The target is an ester cyclase from Actinomycetes.

Target sequence: MTDPTSHVNLVRTTLQAADSGDLDGCRAGMHPDLTVTIAGVPTPIVGRENWLGSVAQMAEAFPDLKTTVADVVATGDRVAVRTIITGTHRGAFHGIEATGRPIEVMSNDFYRVENDRIVEGWIVTDTGTLFSQIS

Starting minibinder sequence: MSEAERLRMEIKILKLKMAMNRGMQQAMRKNAKKYGLEGGDRKPAEYNDRMFSEDMVLYEAELAELQAQLAAAE

Here is the predicted structure of the unmutated complex.
Amino acid sequence: MTDPTSHVNLVRTTLQAADSGDLDGCRAGMHPDLTVTIAGVPTPIVGRENWLGSVAQMAEAFPDLKTTVADVVATGDRVAVRTIITGTHRGAFHGIEATGRPIEVMSNDFYRVENDRIVEGWIVTDTGTLFSQIS
Amino acid sequence: MSEAERLRMEIKILKLKMAMNRGMQQAMRKNAKKYGLEGGDRKPAEYNDRMFSEDMVLYEAELAELQAQLAAAE
């Protein structure tokens, strides 16, 4: 019997691991065949290990990265979260060298959970604001 | 908004998409190298790497077209 509270806890824990660059903690919450679709990116990232490349990059660029779950709704195998992402730009990020400037952006994430692992993600992050903050 | 202003905005957005594509591809390459993903686990990595390269070719063609249109509008 799937439990929406269990799925919420899975997503919260996995986002916390991602913030700290704890890739093993991420692996514990992610299906090996994970796919992630990012708004504005035409090709989904296929495979958990490929996605963890992006997780590692983000954690390196923003060592104090913090993803705050502002709201969450879960039903069946789906979890939708509204998050606020904060951090300080301390490393190269998509061709922009560290600026020392803070970021604060919203992201809306929609996840599918299978066998207590995140197996699909659809992420819409306010990328326009992010790049404006570090430019 | 003039045609030129619209085209400049489209070019700015496209350049951001291209920068993200390069960054994500590099991140996937770095992670694959660090963790030694070979054999079966490399197939998804090789697929994504190829598709991101193909997407970049399409972006470069789109950028060239937008830049030509902007030049004609100015």

All the structures and binding outcomes that follow are computed, and none comes from a measurement.

The first step changes the binder's alanine 27 to leucine. This alanine sits in the first helix and rests against the target's Gly53 and Gln57. Predicted affinity falls sharply, and the starting design remains the running best. The leucine variant has no reliably modelled binding position. A glycine lets a neighboring helix come very close, so there is probably little room here for a branched side chain.

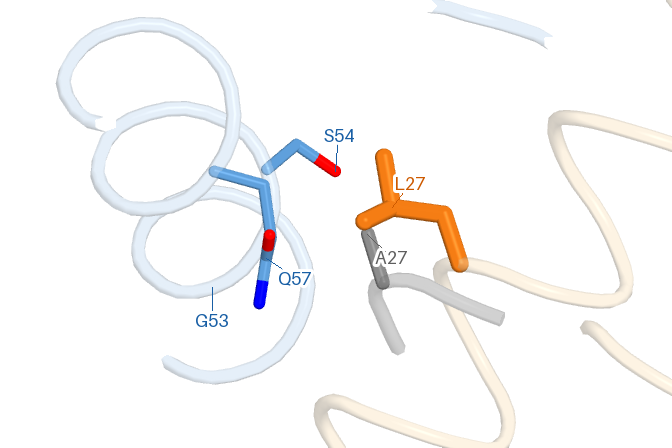
Alanine 27 to leucine near the target's Gly53, Ser54 and Gln57, with the old side chain in gray, the new one in orange and target residues in blue. Each close-up shows one of several predicted models, with close polar atoms joined by dashes; the text counts only contacts that most of the models share.

Next, asparagine 48 to glutamine lengthens a side chain in the binder's second helix. The asparagine hydrogen-bonds to the backbone of the target's Pro44 and Val46, bonds to its Asn50 and lies against its Ile45. The predicted effect is negative. Glutamine keeps the backbone bonds but only leans on Asn50, and the binder's Gly23, Pro44 and Phe52 lose contacts. The extra carbon likely places the amide less well and nudges the binder out of position.

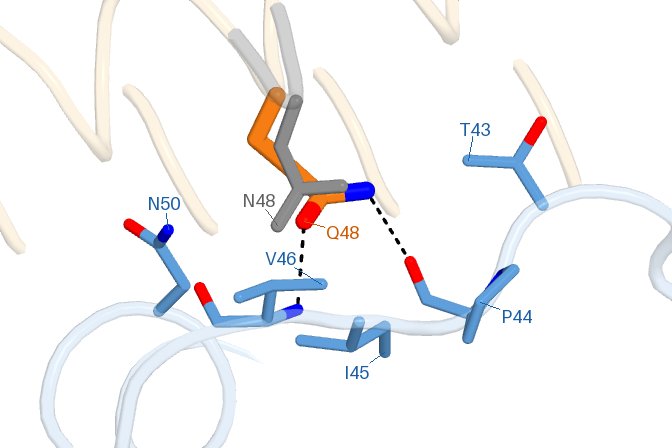
Asparagine 48 to glutamine, with the target's Pro44, Ile45, Val46 and Asn50.

One turn along, the binder's phenylalanine 52 rests on the target's Thr43. Changing phenylalanine 52 to leucine is expected to hurt binding. Leucine makes no lasting contact, and the binder's Asp55 comes away from the target's Pro42, although binder Met28 picks up target Ile45. The smaller side chain seems unable to reach a loop that the ring could.

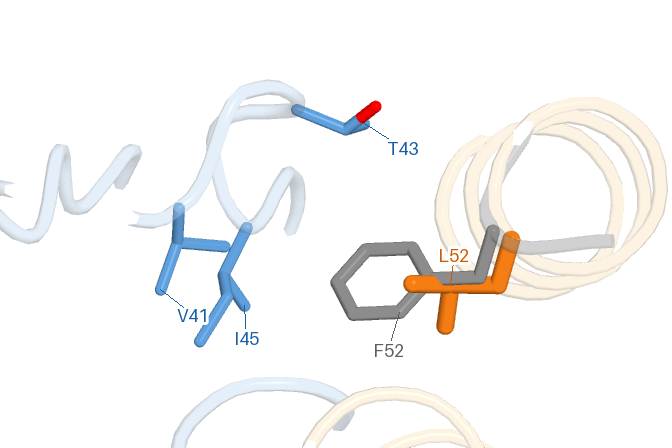
Phenylalanine 52 to leucine beside the target's Val41, Thr43 and Ile45.

Back in the first helix, lysine 30 to leucine replaces the binder's salt-bridge partner for the target's Glu60. This design comes out far behind in the prediction, with no dependable placement on the target. Leucine cannot pair with a carboxylate, which suggests that the charge pair is an important anchor.

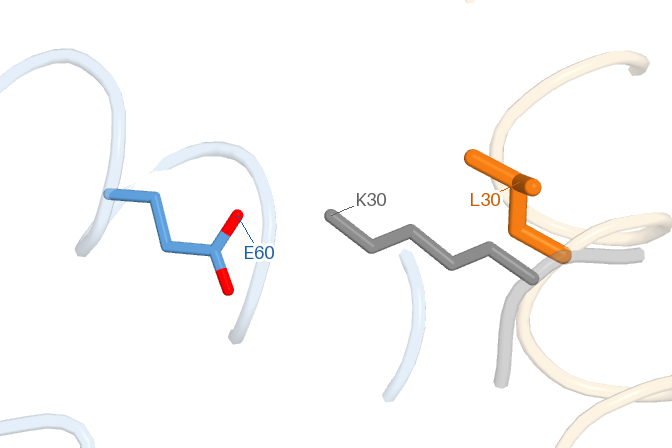
Lysine 30 to leucine, shown with the target's Glu60.

Asparagine 48 to serine shortens the binder side chain that bonds to the target's Asn50 and the backbone of its Pro44 and Val46. Predicted affinity drops steeply, and the complex can no longer be modelled with confidence. Serine's lone hydroxyl probably cannot span the same partners. Taken with glutamine, this points to a need for both the amide and the right length.

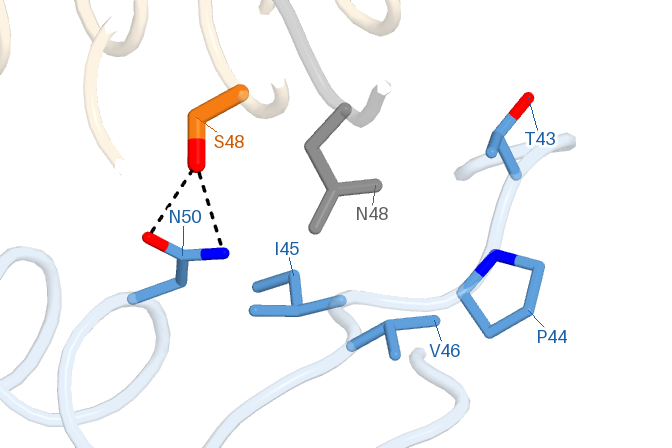
Asparagine 48 to serine among the target's Pro44, Ile45, Val46 and Asn50.

The binder's alanine 19, in the first helix, only grazes the target's His94. With alanine 19 to leucine, predicted binding is about the same, and the substitution is not kept. Leucine settles against the target's His94, Ile96 and Phe131, while the backbone hydrogen bond from binder Gly23 to target Gln57 disappears. The gain and loss may cancel, or this patch may simply contribute little.

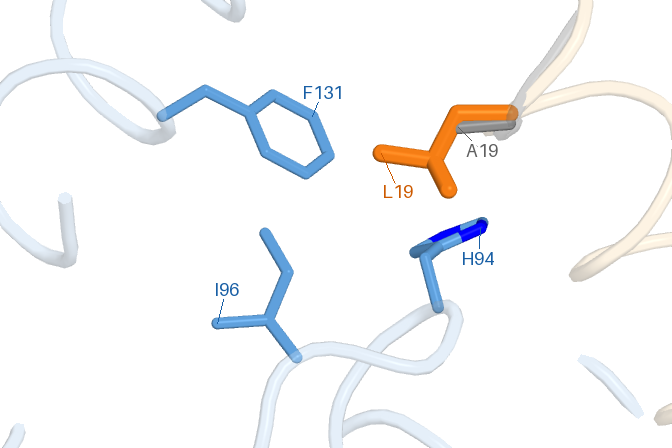
Alanine 19 to leucine next to the target's His94, Ile96 and Phe131.

Tyrosine 59 to aspartate alters a residue in the binder's second helix that lies against the target's Pro42. The predicted effect is strongly negative, and no convincing bound arrangement emerges. Aromatic rings make good partners for proline, and a short, charged side chain that prefers water is probably a poor cover for that nonpolar surface.

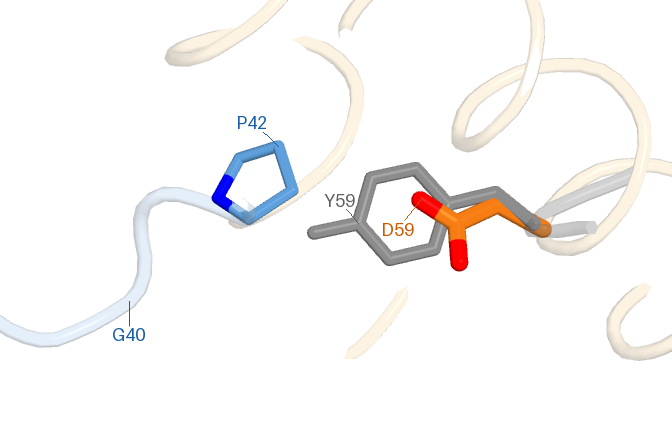
Tyrosine 59 to aspartate, with the target's Gly40 and Pro42.

The next step, alanine 27 to tyrosine, returns to the binder position facing the target's Gly53 and Gln57. It is expected to hurt binding badly, and the binder's placement is again uncertain. An aromatic ring fares like the leucine before it, so bulk is the likely problem with both.

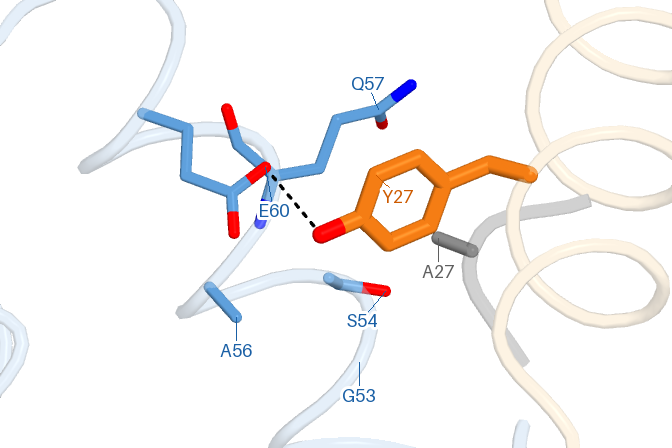
Alanine 27 to tyrosine, facing the target's Gly53, Gln57 and their neighbors.

Lysine 17 to arginine swaps one positive residue for another at a spot in the binder's first helix with no persistent target contact. The prediction hardly moves, so the lysine stays. Arginine just brushes the target's Gly40, apparently too lightly to matter.

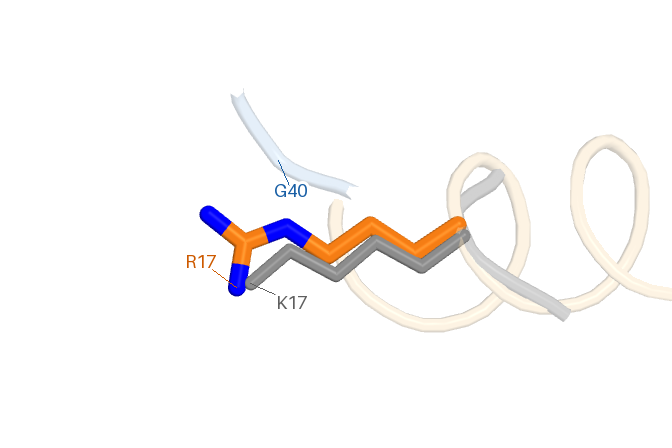
Lysine 17 to arginine near the target's Gly40.

The binder's asparagine 31, also in the first helix, hydrogen-bonds to the backbone of the target's Glu49 and sits against its Gly53. Changing asparagine 31 to lysine makes predicted affinity fall a long way, leaving no trustworthy model of the complex. A positive charge might seem suited to Glu49, but the existing bond is to its backbone. A long, flexible lysine may be unable to make that bond in the space available.

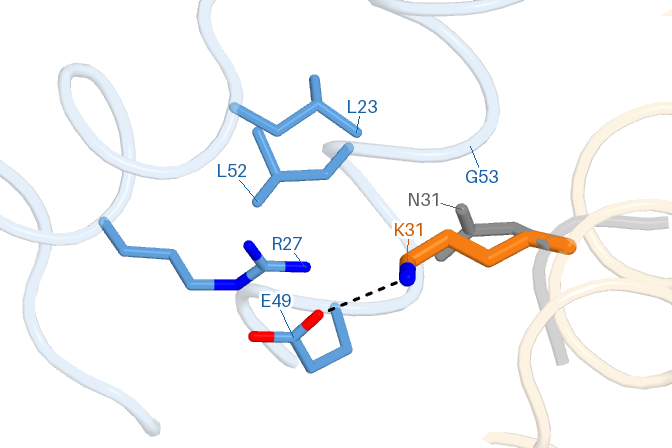
Asparagine 31 to lysine, with the target's Arg27, Glu49, Leu52 and Gly53.

Alanine 45 to tyrosine puts a ring in the binder's second helix, where the alanine makes only glancing contact with the target's Asn50. Predicted affinity rises sharply, and this design becomes the running best. Yet tyrosine also just skims Asn50, and the bond from binder Gly23 to target Gln57 is lost. The contacts do not explain the gain.

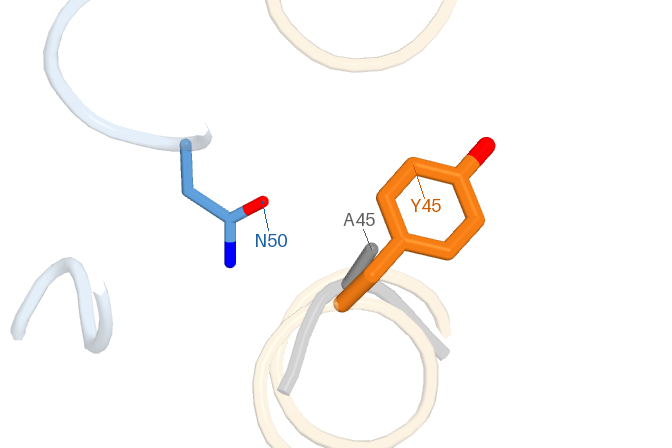
Alanine 45 to tyrosine beside the target's Asn50.

With Tyr45 in place, asparagine 31 to histidine revisits the binder residue that meets the target's Gly53 and the backbone of its Glu49. The design comes out ahead in the prediction, and His31 is carried forward. Histidine keeps the backbone bond, adds one to the Glu49 side chain, and nestles against Glu49, Leu52 and Gly53. Binder Gly23 regains its bond to target Gln57, and binder Asp41 now touches target Glu49. Unlike lysine, histidine is compact and flat, which probably lets it bond as asparagine does while covering more surface.

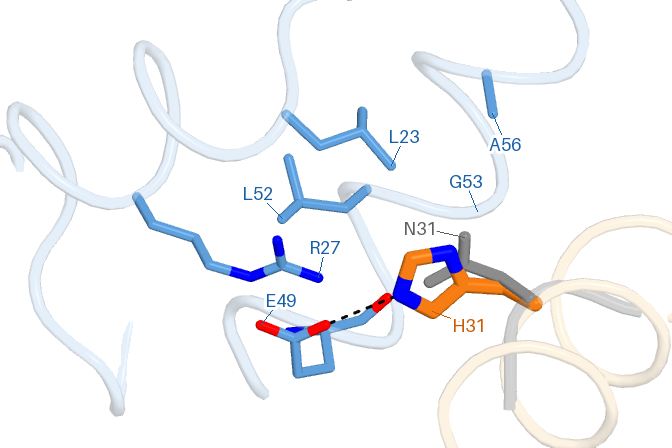
Asparagine 31 to histidine among the target's Glu49, Leu52, Gly53 and nearby residues.

Methionine 20 to glutamate introduces a charge where the binder's first helix lies on the target's Thr127 and Phe131. The predicted effect is neutral, and the running best keeps its methionine. Glutamate leaves those partners for the target's His94, and binder Asp41 loses touch with target Glu49. As at position 19, contacts in this region appear fairly interchangeable.

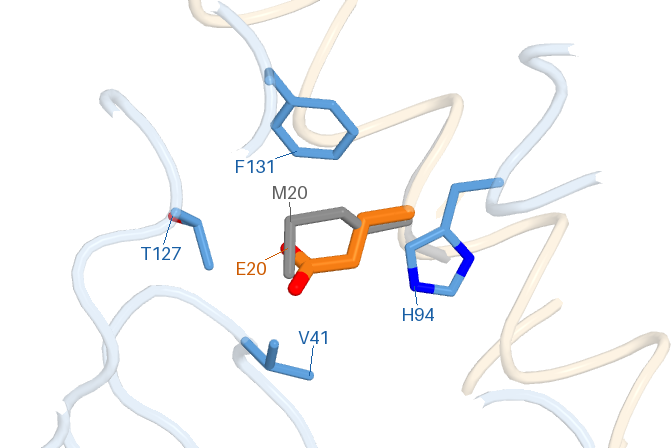
Methionine 20 to glutamate, with the target's His94, Thr127 and Phe131.

The binder has its own proline 44, early in the second helix, which touches the target's Val46 and hydrogen-bonds through its backbone to the target's Asn50. For proline 44 to lysine the predicted effect is positive, and Lys44 joins Tyr45 and His31 in the running best. Lysine preserves both interactions, reaches the target's Gly47 and forms a salt bridge with its Asp33. The binder's Leu37, Asn48 and Phe52 gain contacts too, while its Tyr47 loses one. A long side chain with a positive tip plausibly suits this site because it can lie along one loop and reach the acid on another.

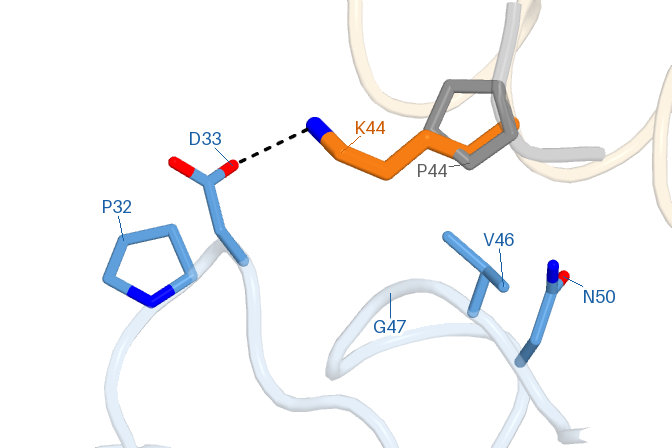
Proline 44 to lysine near the target's Asp33, Val46, Gly47 and Asn50.

Asparagine 48 to alanine removes the binder amide that bonds to the target's Pro44, Val46 and Asn50, and that also lies against its Ile45. Predicted affinity falls, so the asparagine stays. Alanine scarcely reaches Asn50, and the binder's Lys44 loses its packing against the target's Asp33, Val46 and Gly47. Asn48 therefore seems to hold its neighbors in place as well. The drop is milder than with serine, but the two were tried in different designs.

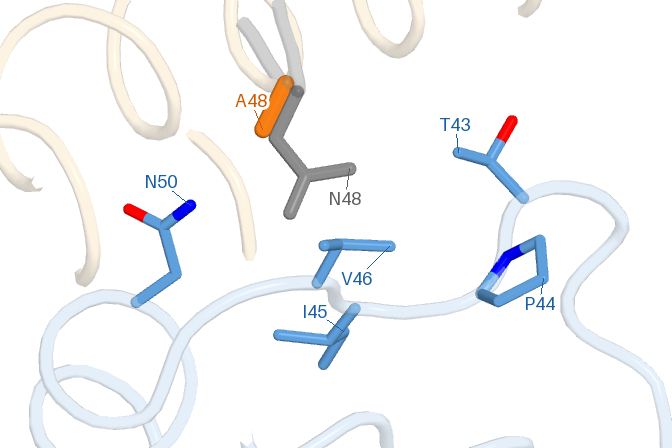
Asparagine 48 to alanine, shown with the target's Pro44, Ile45, Val46 and Asn50.

Lysine 44 to isoleucine replaces the binder residue that pairs with the target's Asp33, lies along its Val46 and Gly47, and makes a backbone bond to its Asn50. The substitution is expected to hurt binding and is dropped. Isoleucine retains only Val46, and the binder's Asp41 and Met51 lose contacts as well. Since proline and isoleucine both touch Val46 and both trail lysine, reach and charge probably account for lysine's advantage.

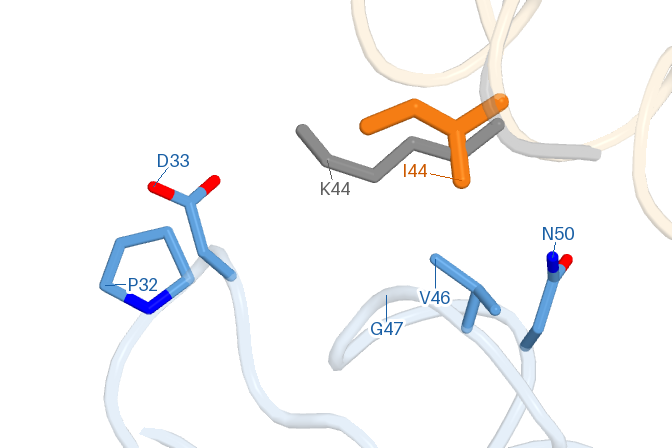
Lysine 44 to isoleucine beside the target's Asp33, Val46, Gly47 and Asn50.

The best design overall combines alanine 45 to tyrosine, asparagine 31 to histidine and proline 44 to lysine. It comes out far ahead of the starting design in the prediction, and its interface is modelled with confidence.

Final sequence: MSEAERLRMEIKILKLKMAMNRGMQQAMRKHAKKYGLEGGDRKKYEYNDRMFSEDMVLYEAELAELQAQLAAAE

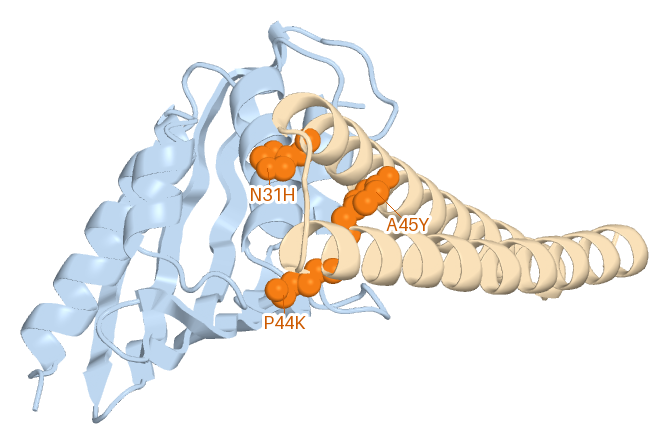
The whole final complex, with the target in pale blue, the binder in pale orange and the side chains that differ from the start as orange spheres.

The predictions favor a binder that fits closely against the target helix running from Glu49 to Glu60. That means a small residue at binder position 27, a compact hydrogen-bonding ring at 31 facing Glu49, and a lysine at 30 to pair with Glu60. Bulk at 27, leucine at 30 and lysine at 31 all carry large predicted penalties.

Along the target loop from Val41 to Gly47, the predictions favor asparagine at binder position 48 to bond to the exposed backbone, with neither a longer nor a shorter side chain doing as well. They also favor aromatic rings at 52 and 59 against the target's Thr43 and Pro42, and a lysine at 44 that reaches its Asp33. Trading those rings for leucine and aspartate, respectively, or that lysine for a nonpolar residue, is expected to weaken binding. Tyrosine at binder position 45 is strongly favored for reasons the contacts leave open, while the substitutions tried at 17, 19 and 20 make little predicted difference.